# Mutations in a nanobody designed against RsbW

Target, the serine/threonine-protein kinase RsbW from Ruminobacter: MIIEKRFKTEEITSESILDFISTSVEDFGISETTIVRLSVCTDEIVSNILNHSHAKYIDVTVEVEHNVPTISVSFTDDGEPFNPLIEAEEPDFSQPLDERKEGGMGVYMVKKMARNVTYSRNDRQNIFTICI

Starting binder, a 122-residue nanobody (VHH): QVQLQESGGGLVQAGGSLRLSCAAAGRTESIDFFGWFRQAPGKEREFVGTMIADIDFAYYADSVKGRFIISRDNAKNTVYLQMNSLKPEDTAVYYCAADLDGSFPQGPKFYWGQGTQVTVSS

In silico complex, binder last:
């Protein structure tokens, strides 16, 4: 099953997207652990889009099936190119905490909590996909 | 197996503070993250916050962000929930949960504590 919704960035909150994702998967027996992972990843991914891409919308696509071991969520925006996977450094614990780059912890958390994370860019859109 | 026991609940006046503890026993080295949840009377259980075990990072629900703090004592395998600026709507049974290294979709399994009652009076 594939469920998609467009969100205008001027009206968006992380909670509105999280509510959509949670509703989309609620009949598939998804564990509370998986919902927590989705919530953390979604919050970080949406924040990155809102802070960096100047997008007018985010399309959220949820792919979930009975008897399939993974949930896939894609975040598609019409903003400027921004790949957080290569533009954010991993945490460098040899530096004082206040000197670490902004956002590096968020991307590290997404990589830790998702099975797979990918980024692609077509002519006009960023596409960021997590599998959990 | 992992066993979790919450403690520290009680009655507190609005604006006050309370600290909950969650003691973990068993195969605690396998814990991927800890969670705090709560259930108010007549409502569904809701997420409060989580701590990702290997990076000492906590993530919070918007309703408690800035007021609640999750911390950990590695020496005792104890996770804490410091609750500040308490409101009557924080009244609930609070549950500690632990997720072991999960297999999707058989699922990361939560191990749940028994819960501790927090009551915030006006």
């Amino acid at each position: 099953m594939i469920i998609e919704k467009r969100f205008k960035t001027e009206e968006i909150t992380s909670e509105s997207i999280l509510d959509f994702i949670s509703t989309s998967v609620e009949d598939f027996g998804i564990s509370e652990t998986t919902i927590v992972r989705l919530s953390v990843c979604t919050d970080e991914i949406v924040s990155n889009i809102l802070n960096h891409s100047h997008a007018k919308y985010i399309d959220v696509t949820v792919e979930v099936e009975h008897n399939v071991p993974t949930i896939s969520v894609s975040f598609t925006d019409d903003g400027e190119p921004f790949n957080p996977l290569i533009e954010a450094e991993e945490p460098d614990f040899s530096q004082p905490l206040d000197e670490r780059k902004e956002g590096g912890m968020g991307v590290y958390m997404v990589k830790k909590m998702a099975r797979n994370v990918t980024y692609s860019r077509n002519d006009r859109q960023n596409i960021f996909t997590i599998c959990i | 197996q992992v066993q979790l026991q919450e403690s520290g609940g009680g009655l507190v006046q609005a604006g006050g503070s309370l600290r909950l503890s969650c003691a973990a026993a068993g195969r605690t080295e396998s814990i991927d993250f800890f969670g705090w949840f709560r259930q108010a009377p007549g409502k569904e259980r809701e997420f409060v916050g989580t701590m990702i075990a290997d990076i000492d990072f906590a993530y919070y629900a918007d309703s408690v962000k800035g007021r609640f703090i999750i911390s950990r004592d590695n020496a005792k395998n104890t996770v804490y929930l410091q609750m500040n600026s308490l409101k009557p709507e924080d009244t609930a049974v609070y549950y500690c949960a632990a997720d072991l290294d999960g297999s999707f979709p058989q699922g990361p399994k939560f191990y749940w504590g028994q819960g501790t009652q927090v009551t915030v009076s006006s």

The site centered on two helical stretches of the target, E32 to D43 and M109 to M113, with R115 on a strand. The binder met it with all three CDRs and part of its framework. Numbering is sequential along each chain and follows no antibody scheme.

All structures and effects on binding were computed, and none was measured. Mutations refer to the binder, and each candidate was built on and compared with the reference, the best design up to that point.

## Y59V + F104Y

Y59V + F104Y was predicted to impair binding, and the starting design remained the reference. Binder Y59 in CDR2 had lain against target V40 and D43, and F104 in CDR3 against target R37 and R115. The candidate had no reliable pose, but valine plausibly lacked the reach of tyrosine.

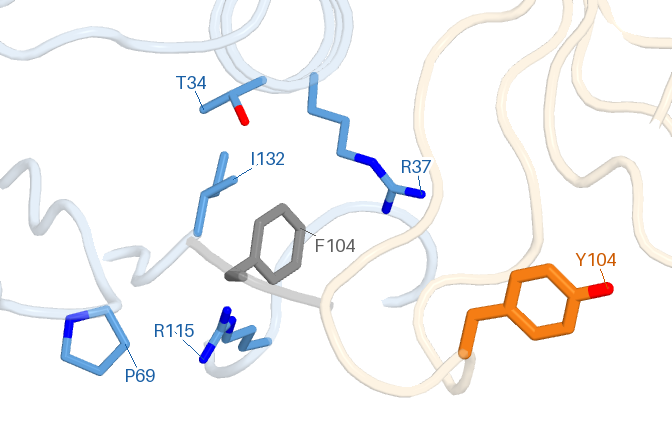
F104Y on the earlier design's pose near target R37, P69 and R115, with the old side chain gray, the new one orange and target residues blue. The close-ups each come from a single predicted structure, whose polar contacts are dashed; a bond that most other predictions lack is treated as absent in the text.

## G102D

G102D was computed to be favorable and became the reference. Neither glycine nor aspartate at this CDR3 position made a steady contact, although binder D32 gained a salt bridge to target K112. The benefit may have been indirect, through loop shape or added negative charge facing a basic patch.

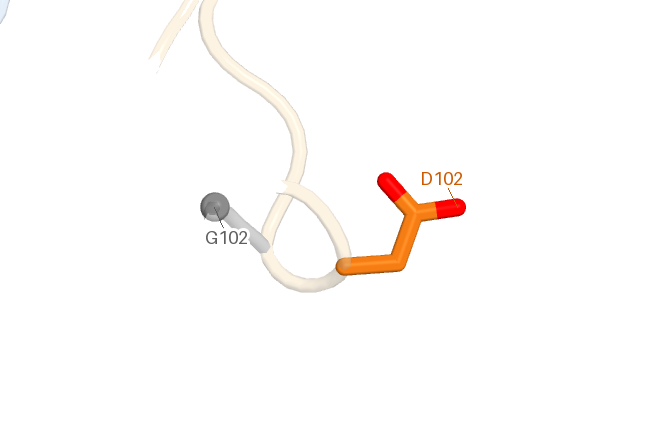
G102D, with the old binder laid onto the new pose and no target residue close enough to draw.

## F57Y + F110H

F57Y + F110H was superior by the score, and both mutations were carried forward. In CDR2, tyrosine kept the packing on target M109 and added M105. In CDR3, histidine traded packing on target E32 and T33 for contact with S31 and a hydrogen bond to T33, which phenylalanine's side chain cannot make. Binder F104 lost its packing on target R115. Either mutation could have supplied the gain.

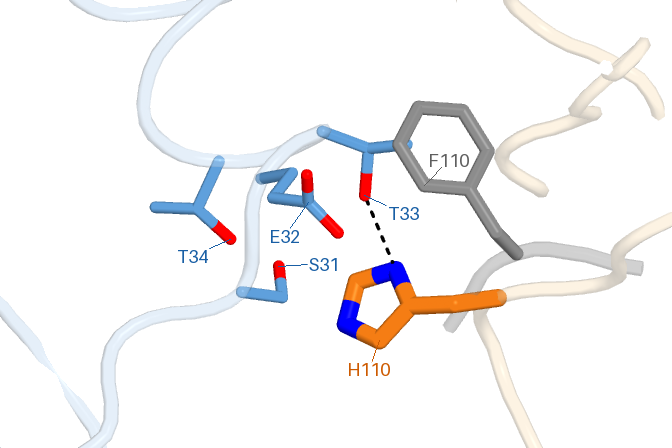
F110H beside target S31, E32, T33 and T34.

## F33L + Y57V

F33L + Y57V left predicted binding about unchanged and was not adopted. In CDR1, leucine retained target R37 and M113 but lost T33 and V36. Valine at binder position 57 kept target M105 and M109 and added F93. Smaller hydrophobic residues seemed tolerable here, though gains and losses may have canceled.

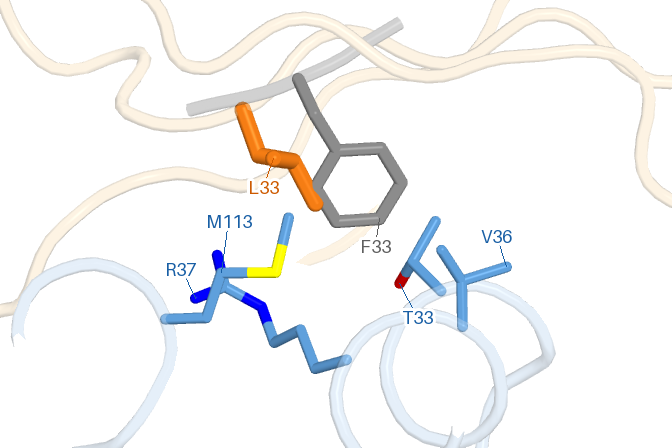
F33L among target T33, V36, R37 and M113.

## D32N + T50K + D54E + L100A

D32N + T50K + D54E + L100A was expected to reduce affinity sharply and was discarded. No dependable pose emerged. D32N removed a CDR1 charge that had paired with target R37 and K112, while T50K put a charge where CDR2 had touched hydrophobic target V36. The other mutations altered binder residues bonded to target K112 and R37, so the cause remained ambiguous.

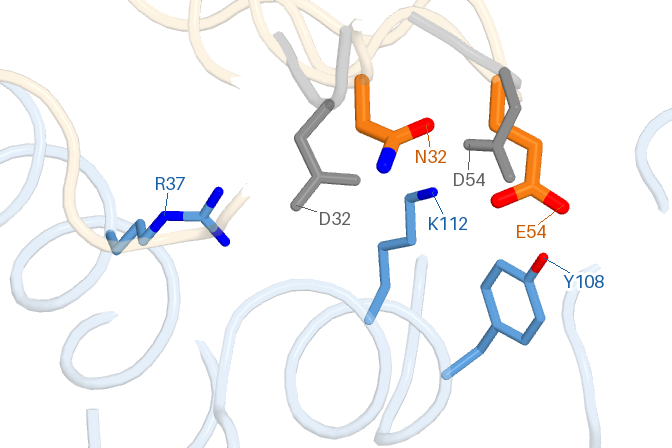
D54E and D32N on the earlier design's pose, near target R37, Y108 and K112.

## I52Y + Y59S

By the score, I52Y + Y59S was inferior, and the reference stood. Tyrosine at CDR2 position 52 kept target M109 and exchanged M113 for K112. Binder Y59 had covered target S39, V40 and D43 and hydrogen-bonded to D43, whereas serine only grazed V40. That lost coverage was a likely cost, and binder D32 also lost its bridge to target K112.

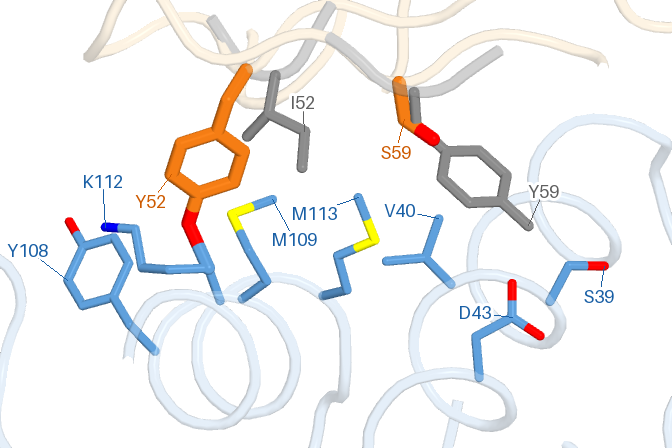
I52Y and Y59S with target S39, V40, D43, M109, K112 and M113.

## D54L + Y59D + L100Y + H110Y

D54L + Y59D + L100Y + H110Y was computed to be highly unfavorable and was rejected. The candidate could not be placed reliably. Leucine could not preserve the salt bridge from binder D54 to target K112, and aspartate at binder position 59 risked repulsion from target D43. The two new tyrosines added bulk to CDR3, with unknown effect.

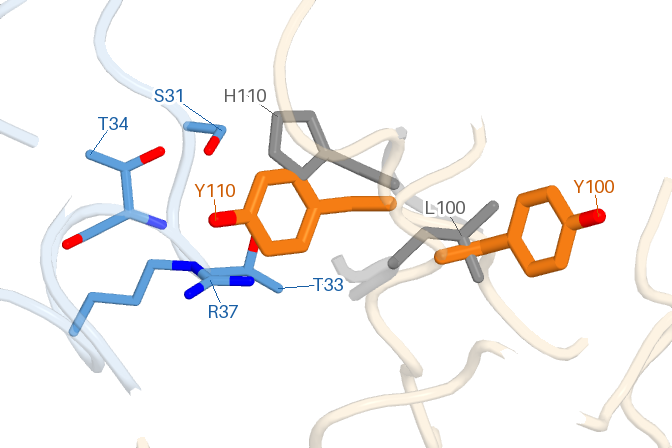
H110Y and L100Y on the earlier design's pose, near target S31, T33, T34 and R37.

## I52F + A53I

I52F + A53I was predicted to improve binding and became the reference. Phenylalanine kept isoleucine's contacts with target M109 and M113 and added K112, while CDR2 position 53 made no steady contact before or after. A larger nonpolar surface plausibly suited the methionines, although neither mutation was tested alone. The gain came despite several lost contacts, including the bridge from binder D32 to target K112.

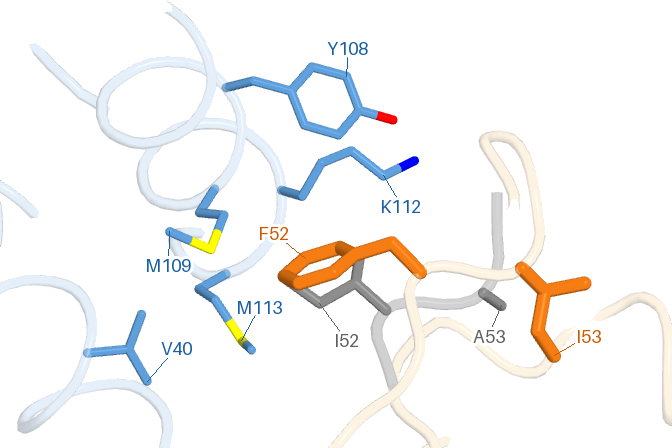
I52F and A53I near target V40, Y108, M109, K112 and M113.

## S30G + D56G

S30G + D56G was expected to reduce affinity and was not kept. CDR1 position 30 made no steady contact, and CDR2 position 56 only brushed the target with either residue. Elsewhere, binder F33 lost target R37 and M113, and binder F52 lost target K112, suggesting that the glycines acted through loop conformation.

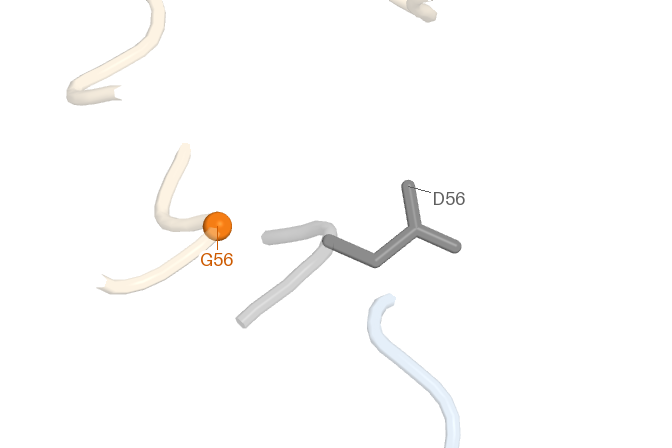
D56G, with no target residue near enough to be shown.

## D32S + F33V + D54V + D99S

Predicted binding was severely impaired by D32S + F33V + D54V + D99S, so the reference was retained. No credible pose was found. Binder D32 and CDR3 residue D99 had both paired with target R37, and binder D54 with target K112. Losing these charges while shrinking binder F33 probably left the basic patch poorly matched.

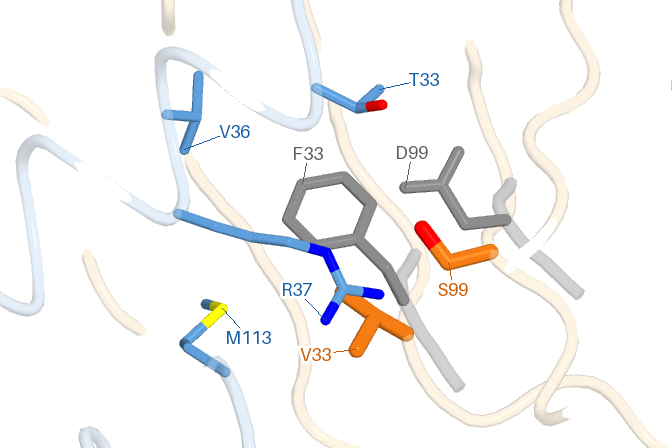
F33V and D99S on the earlier design's pose, beside target T33, V36, R37 and M113.

## D32F + F33L + I55S + D99Y

D32F + F33L + I55S + D99Y was far inferior by the score and was dropped. Its pose was uncertain. Aromatic rings replaced both acidic partners of target R37, and serine replaced a CDR2 isoleucine that had rested on target F93 and Y108. Since F33L had appeared in a neutral candidate, these changes were likelier causes.

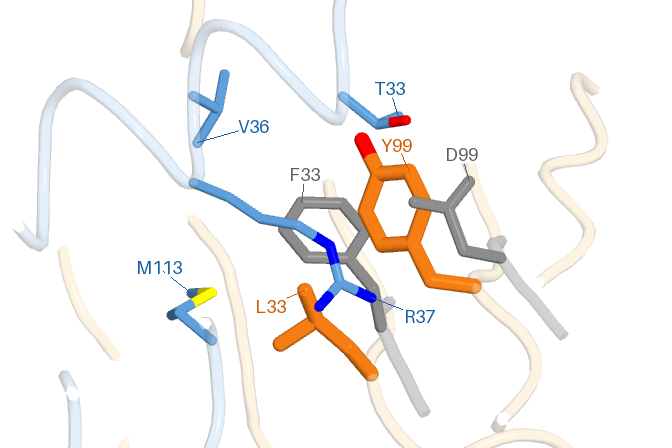
F33L and D99Y on the earlier design's pose, near target T33, V36, R37 and M113.

## D32E + H110Q

D32E + H110Q was computed to be strongly unfavorable, leaving the reference in place. Glutamate preserved the salt bridge to target R37, and glutamine preserved the hydrogen bonds to target S31 and T33. CDR2 packing shifted with both gains and losses, and the contacts did not explain so large a penalty.

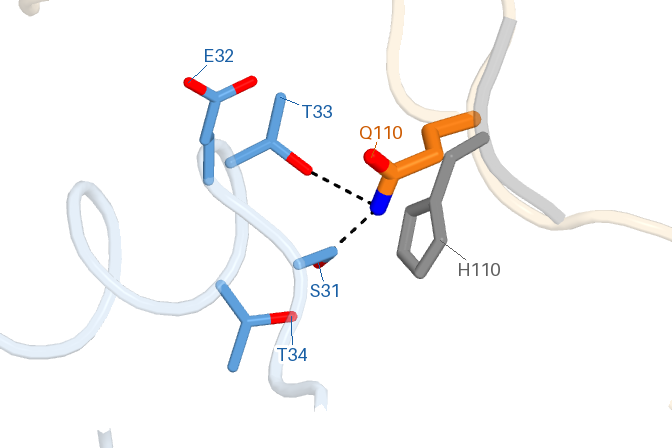
H110Q next to target S31, E32, T33 and T34.

## D32N + D99E + D102E + H110M

A large drop in affinity was expected for D32N + D99E + D102E + H110M, which was set aside. The pose shifted. Binder N32 lost the bridge to target R37, and binder E102 lacked one that D102 made to target R115 in this reference. Binder E99 still paired with target R37, but neither it nor binder M110 kept the hydrogen bond to target T33. These polar losses may have added up.

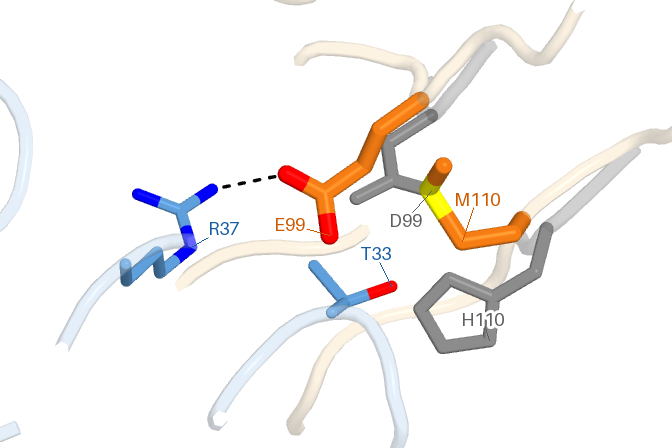
H110M and D99E near target T33 and R37, with the old binder laid onto the new pose.

## S30G + D56G + D101T + H110I

S30G + D56G + D101T + H110I was expected to enhance affinity, and all four mutations entered the reference. Isoleucine replaced histidine's hydrogen bonds with packing across target S31, E32 and T33. Binder T101 in CDR3 grazed target R37, and the glycines made no steady contact. The pose shifted, bringing binder F52 onto target V36 and R37 as binder F33 left target R37 and M113. Because the glycine pair alone had been unfavorable, the gain appeared to require D101T, H110I or both.

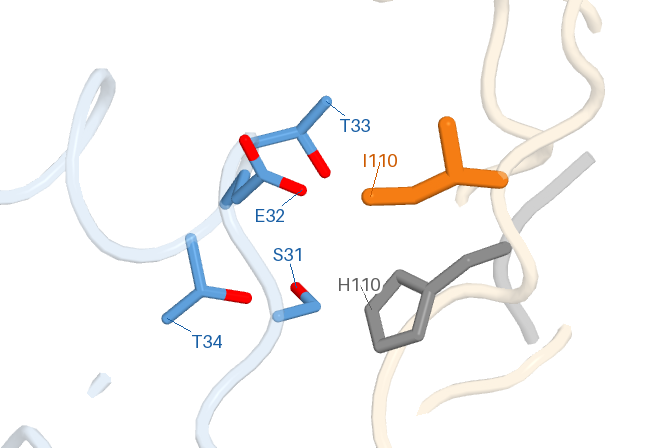
H110I alongside target S31, E32, T33 and T34.

## F33V + I55L

F33V + I55L was predicted to impair binding greatly and was not retained. Binder F33 had covered target T33 and V36, and binder I55 had lain against target M109 and K112. No reliable pose was obtained, but the loss despite conserved hydrophobicity suggested that size or branching mattered.

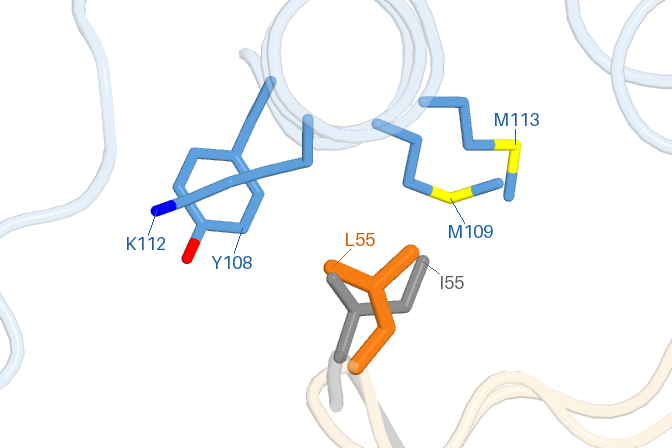
I55L near target Y108, M109, K112 and M113.

## A58T

A58T was computed to be roughly neutral, and the reference was unchanged. Neither residue at this CDR2 position contacted the target steadily, consistent with its tolerance of a small polar group.

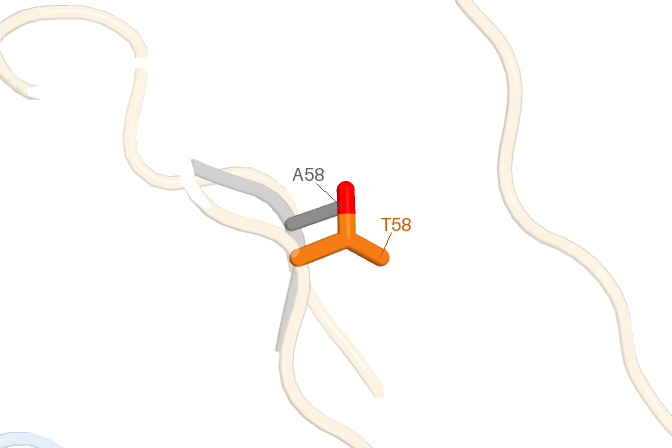
A58T, with no target residue within drawing range.

## D32L + Y59R + D99E + G107S

D32L + Y59R + D99E + G107S was markedly inferior by the score and was rejected. No trustworthy pose resulted. The mutations removed one acidic partner of target R37, lengthened the other and altered a CDR3 glycine near target P69 and R115. Arginine might have paired with target D43, but probably could not reproduce tyrosine's packing on target V36, S39 and V40.

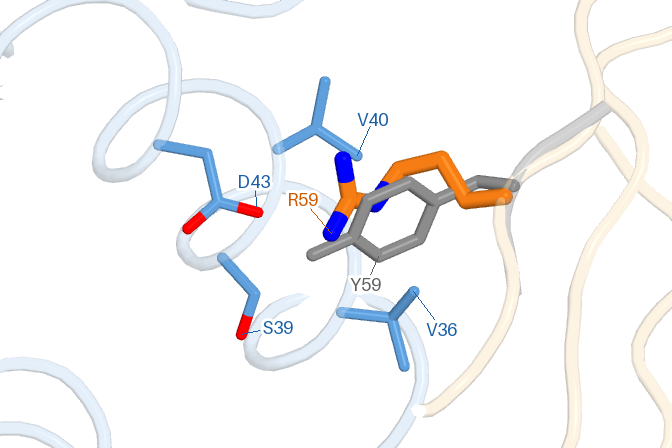
Y59R on the earlier design's pose, beside target V36, S39, V40 and D43.

## The resulting design

The best design carried S30G + I52F + A53I + D56G + F57Y + D101T + G102D + F110I. It was predicted to bind far better than the starting nanobody, with a confidently modelled interface.

Final sequence: QVQLQESGGGLVQAGGSLRLSCAAAGRTEGIDFFGWFRQAPGKEREFVGTMFIDIGYAYYADSVKGRFIISRDNAKNTVYLQMNSLKPEDTAVYYCAADLTDSFPQGPKIYWGQGTQVTVSS

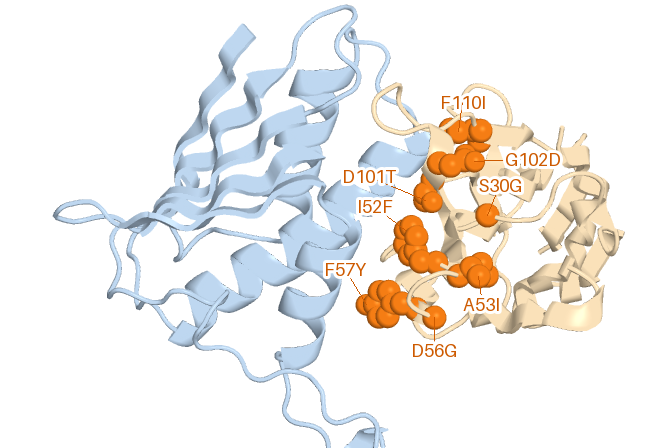
The whole final complex, with the target pale blue, the binder pale orange and side chains that differ from the start as orange spheres.

## What the predictions favored

The predictions favored aspartates at binder positions 32 and 99, both paired with target R37. Every candidate that changed D32 fared far worse, even with glutamate, although none changed it alone and D99 was only ever changed alongside it.

Nonpolar and aromatic residues carried the core. Binder F52 spanned target V36, R37, V40 and M113, binder F33 and F47 covered target V36, and binder I55 and Y57 met target M109. Binder Y59 combined packing with a hydrogen bond to target D43, and all its replacements occurred in inferior candidates.

At the edge, binder position 110 took histidine or isoleucine in improved candidates, while tyrosine, glutamine and methionine appeared only in much poorer ones. Framework R45 of the binder supplied a positive charge for target E32, against which binder F37 and W112 also packed.

The predictions argued against stripping the acidic partners from target R37, replacing binder Y59, or cutting binder F33 down to valine. Most of that evidence came from combined mutations, so it applied more firmly to those combinations than to any single residue.